The target was a DUF1798 family protein from Piscibacillus halophilus: MRLTEEIKNRDLEEMHHRYFYERKFDRKNYDDFNLMKQEATPVFEKIEKWEEEANTHVHKLPIFPNQIKNTKDNIEIMILHSYFNDVRKKRFVELYQSVQYNLNLILDQ

The starting binder was a nanobody: QVQLQESGGGLVEAGGSLRLSCLGSGLLDRILAMGWFRQAPGKEREFVASISSIDGRINYADSVKGRFTISRDNAKNTVYLQMSSLKPEDTAVYYCAGFFINTEDVWGQGTQVTVSS

Modelled complex:
Amino acid sequence: MRLTEEIKNRDLEEMHHRYFYERKFDRKNYDDFNLMKQEATPVFEKIEKWEEEANTHVHKLPIFPNQIKNTKDNIEIMILHSYFNDVRKKRFVELYQSVQYNLNLILDQ
Amino acid sequence: QVQLQESGGGLVEAGGSLRLSCLGSGLLDRILAMGWFRQAPGKEREFVASISSIDGRINYADSVKGRFTISRDNAKNTVYLQMSSLKPEDTAVYYCAGFFINTEDVWGQGTQVTVSS
């Protein structure tokens, strides 16, 4: 799945970089929230399309449908945490690793 | 076709309490967050409180922290603002807002809260 490669190799790495190296957005600041929304909308849309495609082919994949949903949910959480940096590093890394693991299961087909 | 409707505003004495409600219709799968803003006459609209639909995070403006509580009832598509220890400076029109992926933000029409001294 091309979207799986894009999410793993581009979007996750951008989230990781943003969390560790870029300025922290403020959830209480309307301008920051709108900027996050503008920048992240293409990624939210890509994740939605990825979930639809993964579910359509789930019978051919080495993962269960609930892993697809959990991966989508964790990616969406990571998008927010990458901008707002309001979660501890250990938790962010755990999410990153969990998502990578599930995407690698799909890609190793 | 998403609409937000506030209710629960009114006149209250200082130190009193009110609960505002924001009923959403139409929408909801793509919502990122809901929140409350307020605008006093002659002032800019300011943030009051928000709750994220994605990760459940709640935020308050410093001026209301400890006095106001935001909550959500997903079964009723409703967000609440419980206001306590109200002050005259809390007098404003309170707006509910919904922030959505891919679409313009949605704002309610507002509900007046007036706190008498």

The site lay mostly on helices, where the target's Tyr30, Phe33, Phe44, Ile77 and Leu80 offered hydrophobic surface alongside Lys37 and several glutamates. Target loops added Arg27, Lys28 and Asp86. The nanobody met this surface with its binding loops, CDR1 to CDR3, and part of its framework. Residues are numbered sequentially along each chain, without an antibody numbering scheme. Every structure, gain and loss described here was computed rather than measured.

The first round changed the binder's Phe100 to Leu and Ile101 to Met in CDR3. Phe100 had made a backbone hydrogen bond to target Lys37, and Ile101 had rested against target Phe44. The variant ranked far worse than the start. It had no reliable bound pose, and neither substitution could be singled out.

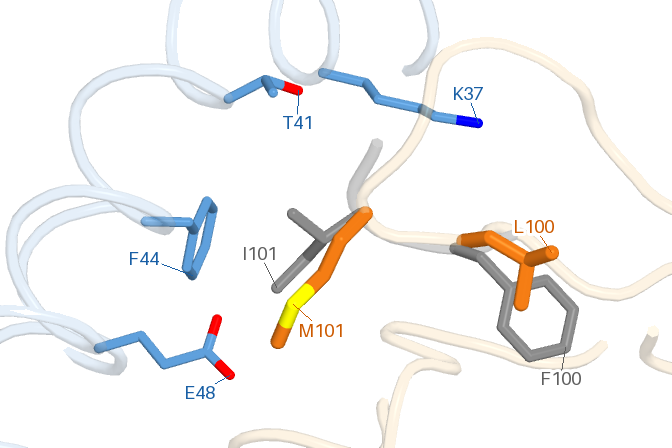
Phe100 to Leu and Ile101 to Met overlaid on the earlier pose, with old side chains gray, new ones orange, and target residues including Lys37 and Phe44 blue. Throughout, dashed lines are the polar contacts of just the one model drawn; a bond that most other predictions lack is treated as absent in the text.

Next came Ile54 to Val in CDR2 and Phe99 to Leu in CDR3. Ile54 had touched the target's Glu76, Ile77 and Leu80, and Phe99 its Tyr30 and Phe33. The calculation strongly disfavored the pair and could not place the binder with confidence. Both side chains shrank, which may have loosened the hydrophobic packing.

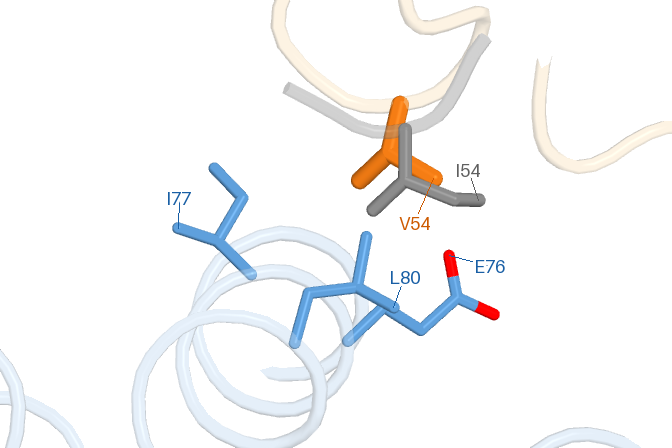
Ile54 to Val beside target Glu76, Ile77 and Leu80.

Round three tried Phe99 to Tyr alone, adding a hydroxyl to the ring that lay against target Tyr30 and Phe33. Predicted binding was much weaker. Tyrosine kept both neighbors, although binder Asp55 lost touch with target Ile77. This aromatic patch may accommodate a polar group poorly.

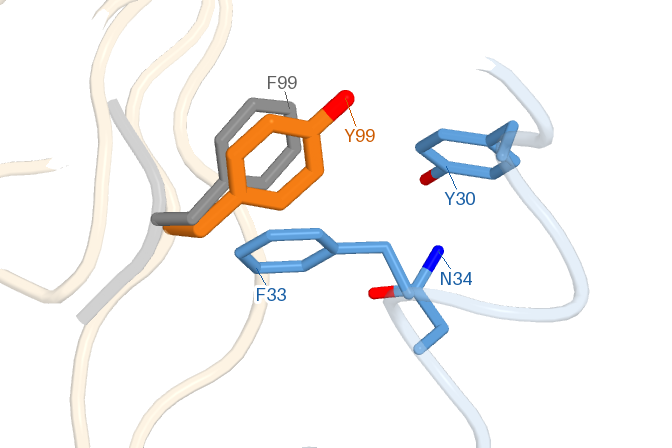
Phe99 to Tyr with target Tyr30, Phe33 and Asn34.

Round four combined Asp29 to Lys in CDR1 with Arg57 to Lys in CDR2. Asp29 had no stable partner, while Arg57 touched target Asp86, hydrogen-bonded to its backbone and pressed against the similarly positive target Arg27. The modelled interaction got stronger, and both substitutions were carried forward. Lys29 also lacked a partner, and Lys57 lay against Arg27 without the close approach of charges. Binder Arg30 gained a salt bridge to target Glu76, near target Lys72. Less repulsion at position 57 is a plausible reason, but neither substitution was tested alone.

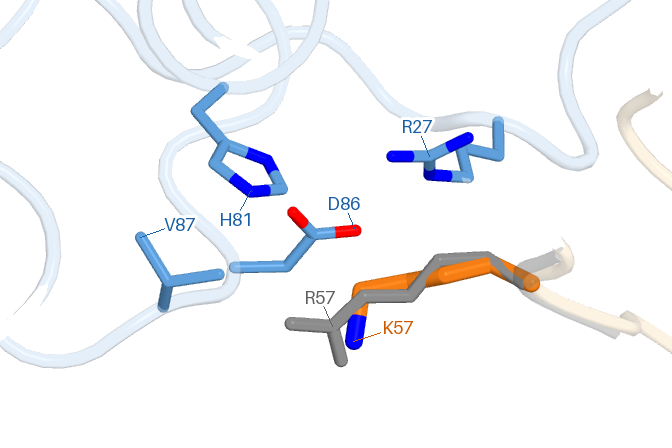
Arg57 to Lys near target Arg27 and Asp86.

Arg30 to Lys in CDR1 was then paired with Phe99 to Tyr. The arginine had sat by the target's Glu76 and Lys72, the phenylalanine by its Tyr30 and Phe33. This ranked far below the best design so far. Tyr99 retained the ring contacts, but Lys30 only grazed target Glu48, so a lost salt bridge may have added to the cost of the tyrosine.

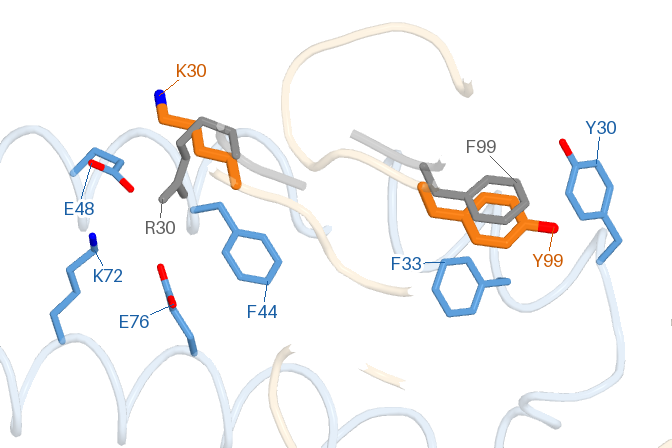
Arg30 to Lys and Phe99 to Tyr among target Tyr30, Phe33, Glu48 and Glu76.

In round six, CDR1's Leu32, which nestled against target Phe33 and Phe44, became Gln. The variant was heavily disfavored, and no dependable pose emerged. A polar amide was probably a poor replacement for a hydrocarbon beside those rings.

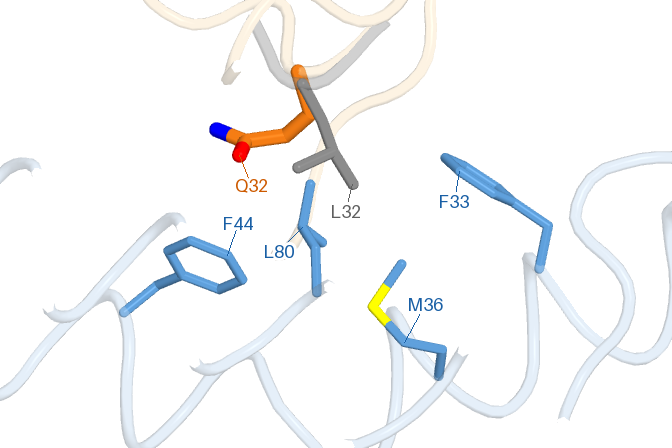
Leu32 to Gln overlaid on the earlier pose, with target Phe33 and Phe44.

Round seven changed Asn59 to Leu in CDR2, along with Phe99 to Tyr. Asn59 had contacted the target's Arg27 and Lys28, and Phe99 its Tyr30 and Phe33. The modelled interaction became much weaker, with no convincing arrangement of the complex. Since Tyr99 had been costly alone, the leucine's own effect remained unclear.

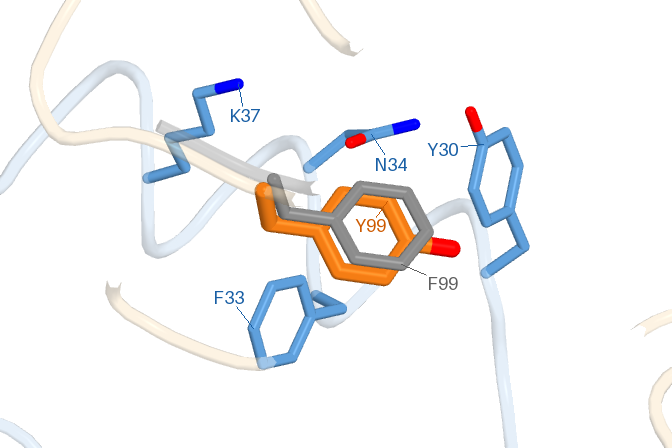
Phe99 to Tyr near target Tyr30, Phe33 and Lys37.

The next substitution, Asn102 to Gly in CDR3, removed a side chain that touched and hydrogen-bonded to target Glu45. This design was predicted to bind more tightly and became the best so far. Gly102 only brushed the target's Lys37, Thr41 and Glu45. However, binder Ile101 now reached Thr41, and binder Arg30 left target Glu76 and Lys72 to form a salt bridge with Glu45. Glycine's small size and flexibility may have let these residues settle more comfortably.

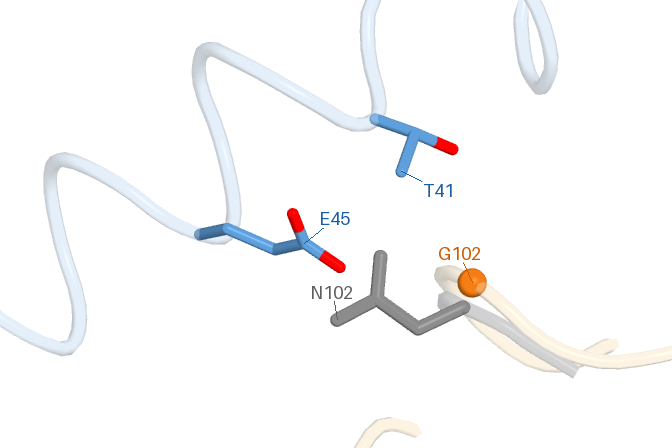
Asn102 to Gly beside target Thr41 and Glu45.

Round nine made the substitutions Arg30 to Gly and Phe99 to His. By then Arg30 paired with target Glu45 and Glu48, while Phe99 still met target Tyr30 and Phe33. The result ranked far worse. His99 kept those neighbors, Gly30 made no lasting contact, and binder Lys29 picked up a salt bridge to Glu48. That apparently could not offset the missing arginine, the more polar ring, or both.

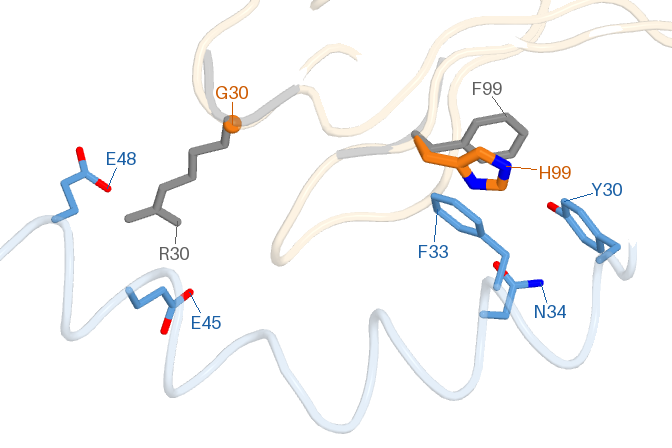
Arg30 to Gly and Phe99 to His with target Tyr30, Phe33, Glu45 and Glu48.

Round ten changed Ile101 to Val and Asp105 to Asn, both in CDR3. Ile101 had leaned on target Thr41 and Phe44, and Asp105 had a hydrogen bond to target Tyr30 and a salt bridge to target Lys37. The calculation favored the pair, and both were kept. Valine preserved the packing, while Asn105 hydrogen-bonded to the target's Tyr30, Asn34 and Lys37. An amide can both donate and accept hydrogen bonds, which may suit this polar cluster, though valine could also have contributed.

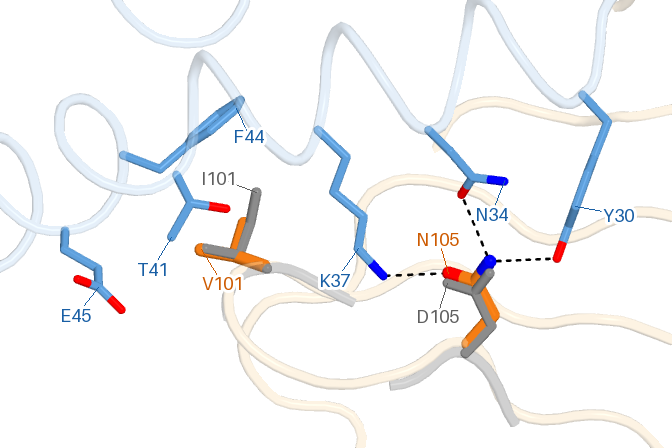
Ile101 to Val and Asp105 to Asn with target Tyr30, Asn34, Lys37, Thr41 and Phe44.

Phe100 to Tyr and Glu104 to Gly followed in the same loop. Phe100 had held target Lys37 through a backbone hydrogen bond, and Glu104 had only skimmed that lysine. Predicted binding fell sharply, leaving the pose uncertain. The earlier contacts did not explain so large a drop.

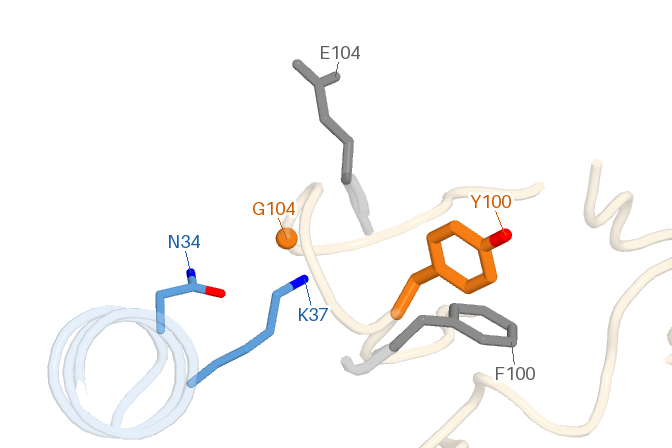
Phe100 to Tyr and Glu104 to Gly overlaid on the earlier pose, near target Asn34 and Lys37.

Round twelve introduced Asp55 to Tyr in CDR2 and Asn105 to Phe in CDR3. Asp55 had formed a salt bridge with target Arg27 and touched target Ile77; Asn105 had bonded to target Tyr30, Asn34 and Lys37. The variant ranked much worse and could not be reliably positioned. Bulky rings may have disrupted either set of polar contacts.

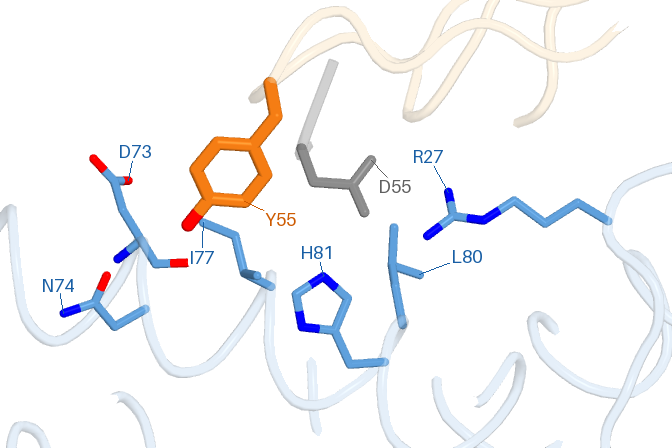
Asp55 to Tyr overlaid on the earlier pose, with target Arg27 and Ile77.

Round thirteen tried Leu32 to Phe with Asn59 to Asp. The leucine had touched the target's Phe33, Lys37 and Phe44, and the asparagine its Arg27 and Lys28. The modelled interaction was far weaker. Both positions kept their partners, Phe32 added target Met36, and binder Ile54 reached Phe44. Yet binder Arg30 traded target Glu45 and Glu48 for Glu76, near Lys72, and binder Val101 lost target Thr41. The larger ring may have shifted the loops, although Asp59 could share the blame.

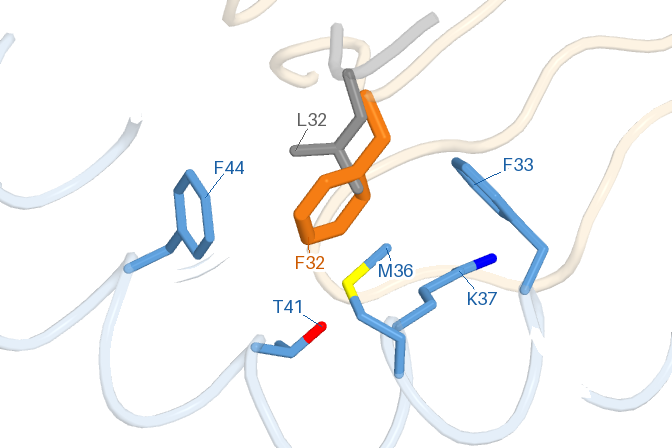
Leu32 to Phe among target Phe33, Met36, Lys37 and Phe44.

Asn105 to Tyr was tested by itself, replacing the binder's amide that bonded to target Tyr30, Asn34 and Lys37. It was strongly disfavored and gave no trustworthy pose. Tyrosine can form hydrogen bonds too, but was probably too large to reproduce these.

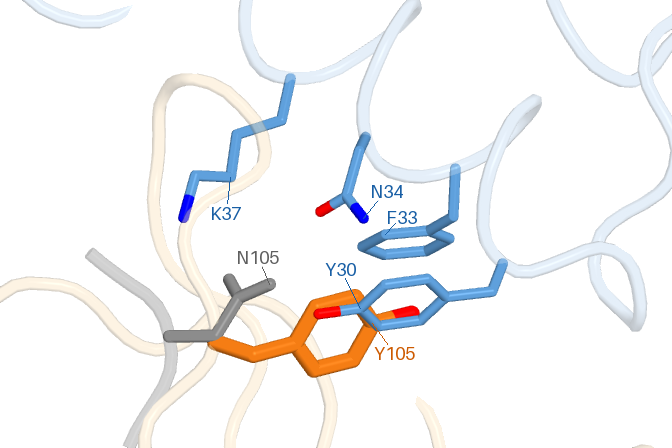
Asn105 to Tyr overlaid on the earlier pose, beside target Tyr30, Asn34 and Lys37.

Round fifteen joined Phe99 to Tyr with Phe100 to Val. The ring of Phe99 had met target Tyr30 and Phe33, and the backbone of Phe100 had bonded to target Lys37. The pair was predicted to bind far more weakly, without a settled pose. Tyr99 might account for that alone, so little could be concluded about valine.

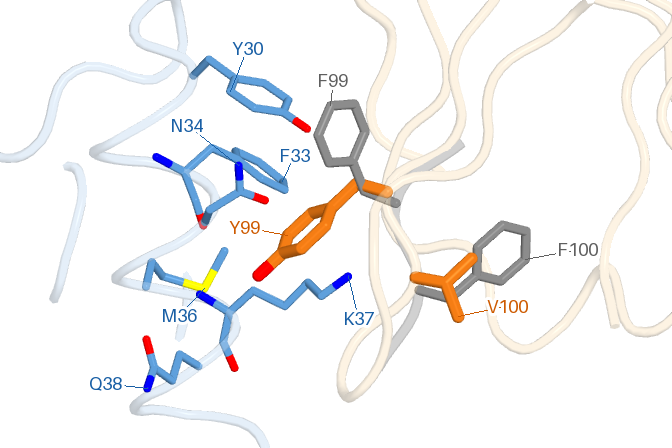
Phe99 to Tyr and Phe100 to Val overlaid on the earlier pose, with target Tyr30, Phe33 and Lys37.

Round sixteen changed Ile54 to Lys and Gly102 to Ala. Ile54 had sat against target Glu76, Ile77 and Leu80, while Gly102 lightly touched target Thr41 and Glu45. This variant ranked far worse, and its placement was unresolved. A charge beside hydrophobic residues, or reduced freedom in CDR3, could have been responsible.

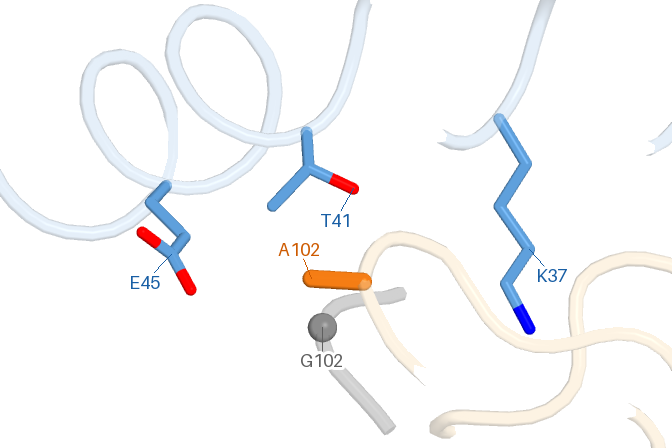
Gly102 to Ala overlaid on the earlier pose, near target Thr41 and Glu45.

The best design overall came from round ten and ranked far better than the start, with a confidently predicted interface. It carried Asp29 to Lys, Arg57 to Lys, Ile101 to Val, Asn102 to Gly and Asp105 to Asn.

Its sequence was: QVQLQESGGGLVEAGGSLRLSCLGSGLLKRILAMGWFRQAPGKEREFVASISSIDGKINYADSVKGRFTISRDNAKNTVYLQMSSLKPEDTAVYYCAGFFVGTENVWGQGTQVTVSS

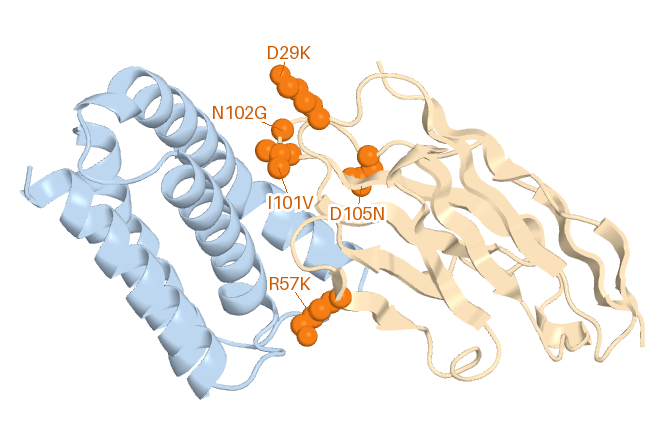
The final complex, with the target pale blue, the binder pale orange and side chains that differ from the start as orange spheres.

For this target, the predictions favored a closely fitted hydrophobic center: binder Phe99 against target Tyr30 and Phe33, and binder Leu32 against target Phe33 and Phe44. Binder Ile54 covered target Ile77 and Leu80, binder Val101 met target Thr41 and Phe44, and the framework's Phe37 and Trp107 lay against target Tyr30.

Around that center, the favored designs matched polar partners, pairing binder Arg30 with target Glu45 and Glu48, and binder Asp55 and Asp62 with target Arg27 and Lys28. Glycine at binder position 102 was the only gain isolated by a single substitution, while lysine at 57 and a compact amide at 105 each arrived as part of a favored pair.

The clearest things to avoid, according to the calculations, were added polarity at binder positions 32 and 99 and an aromatic ring at 105. Replacing Arg30, Ile54, Asp55, Asn59 or Phe100 in the binder was also disfavored, but always alongside another substitution, so their individual importance was less certain.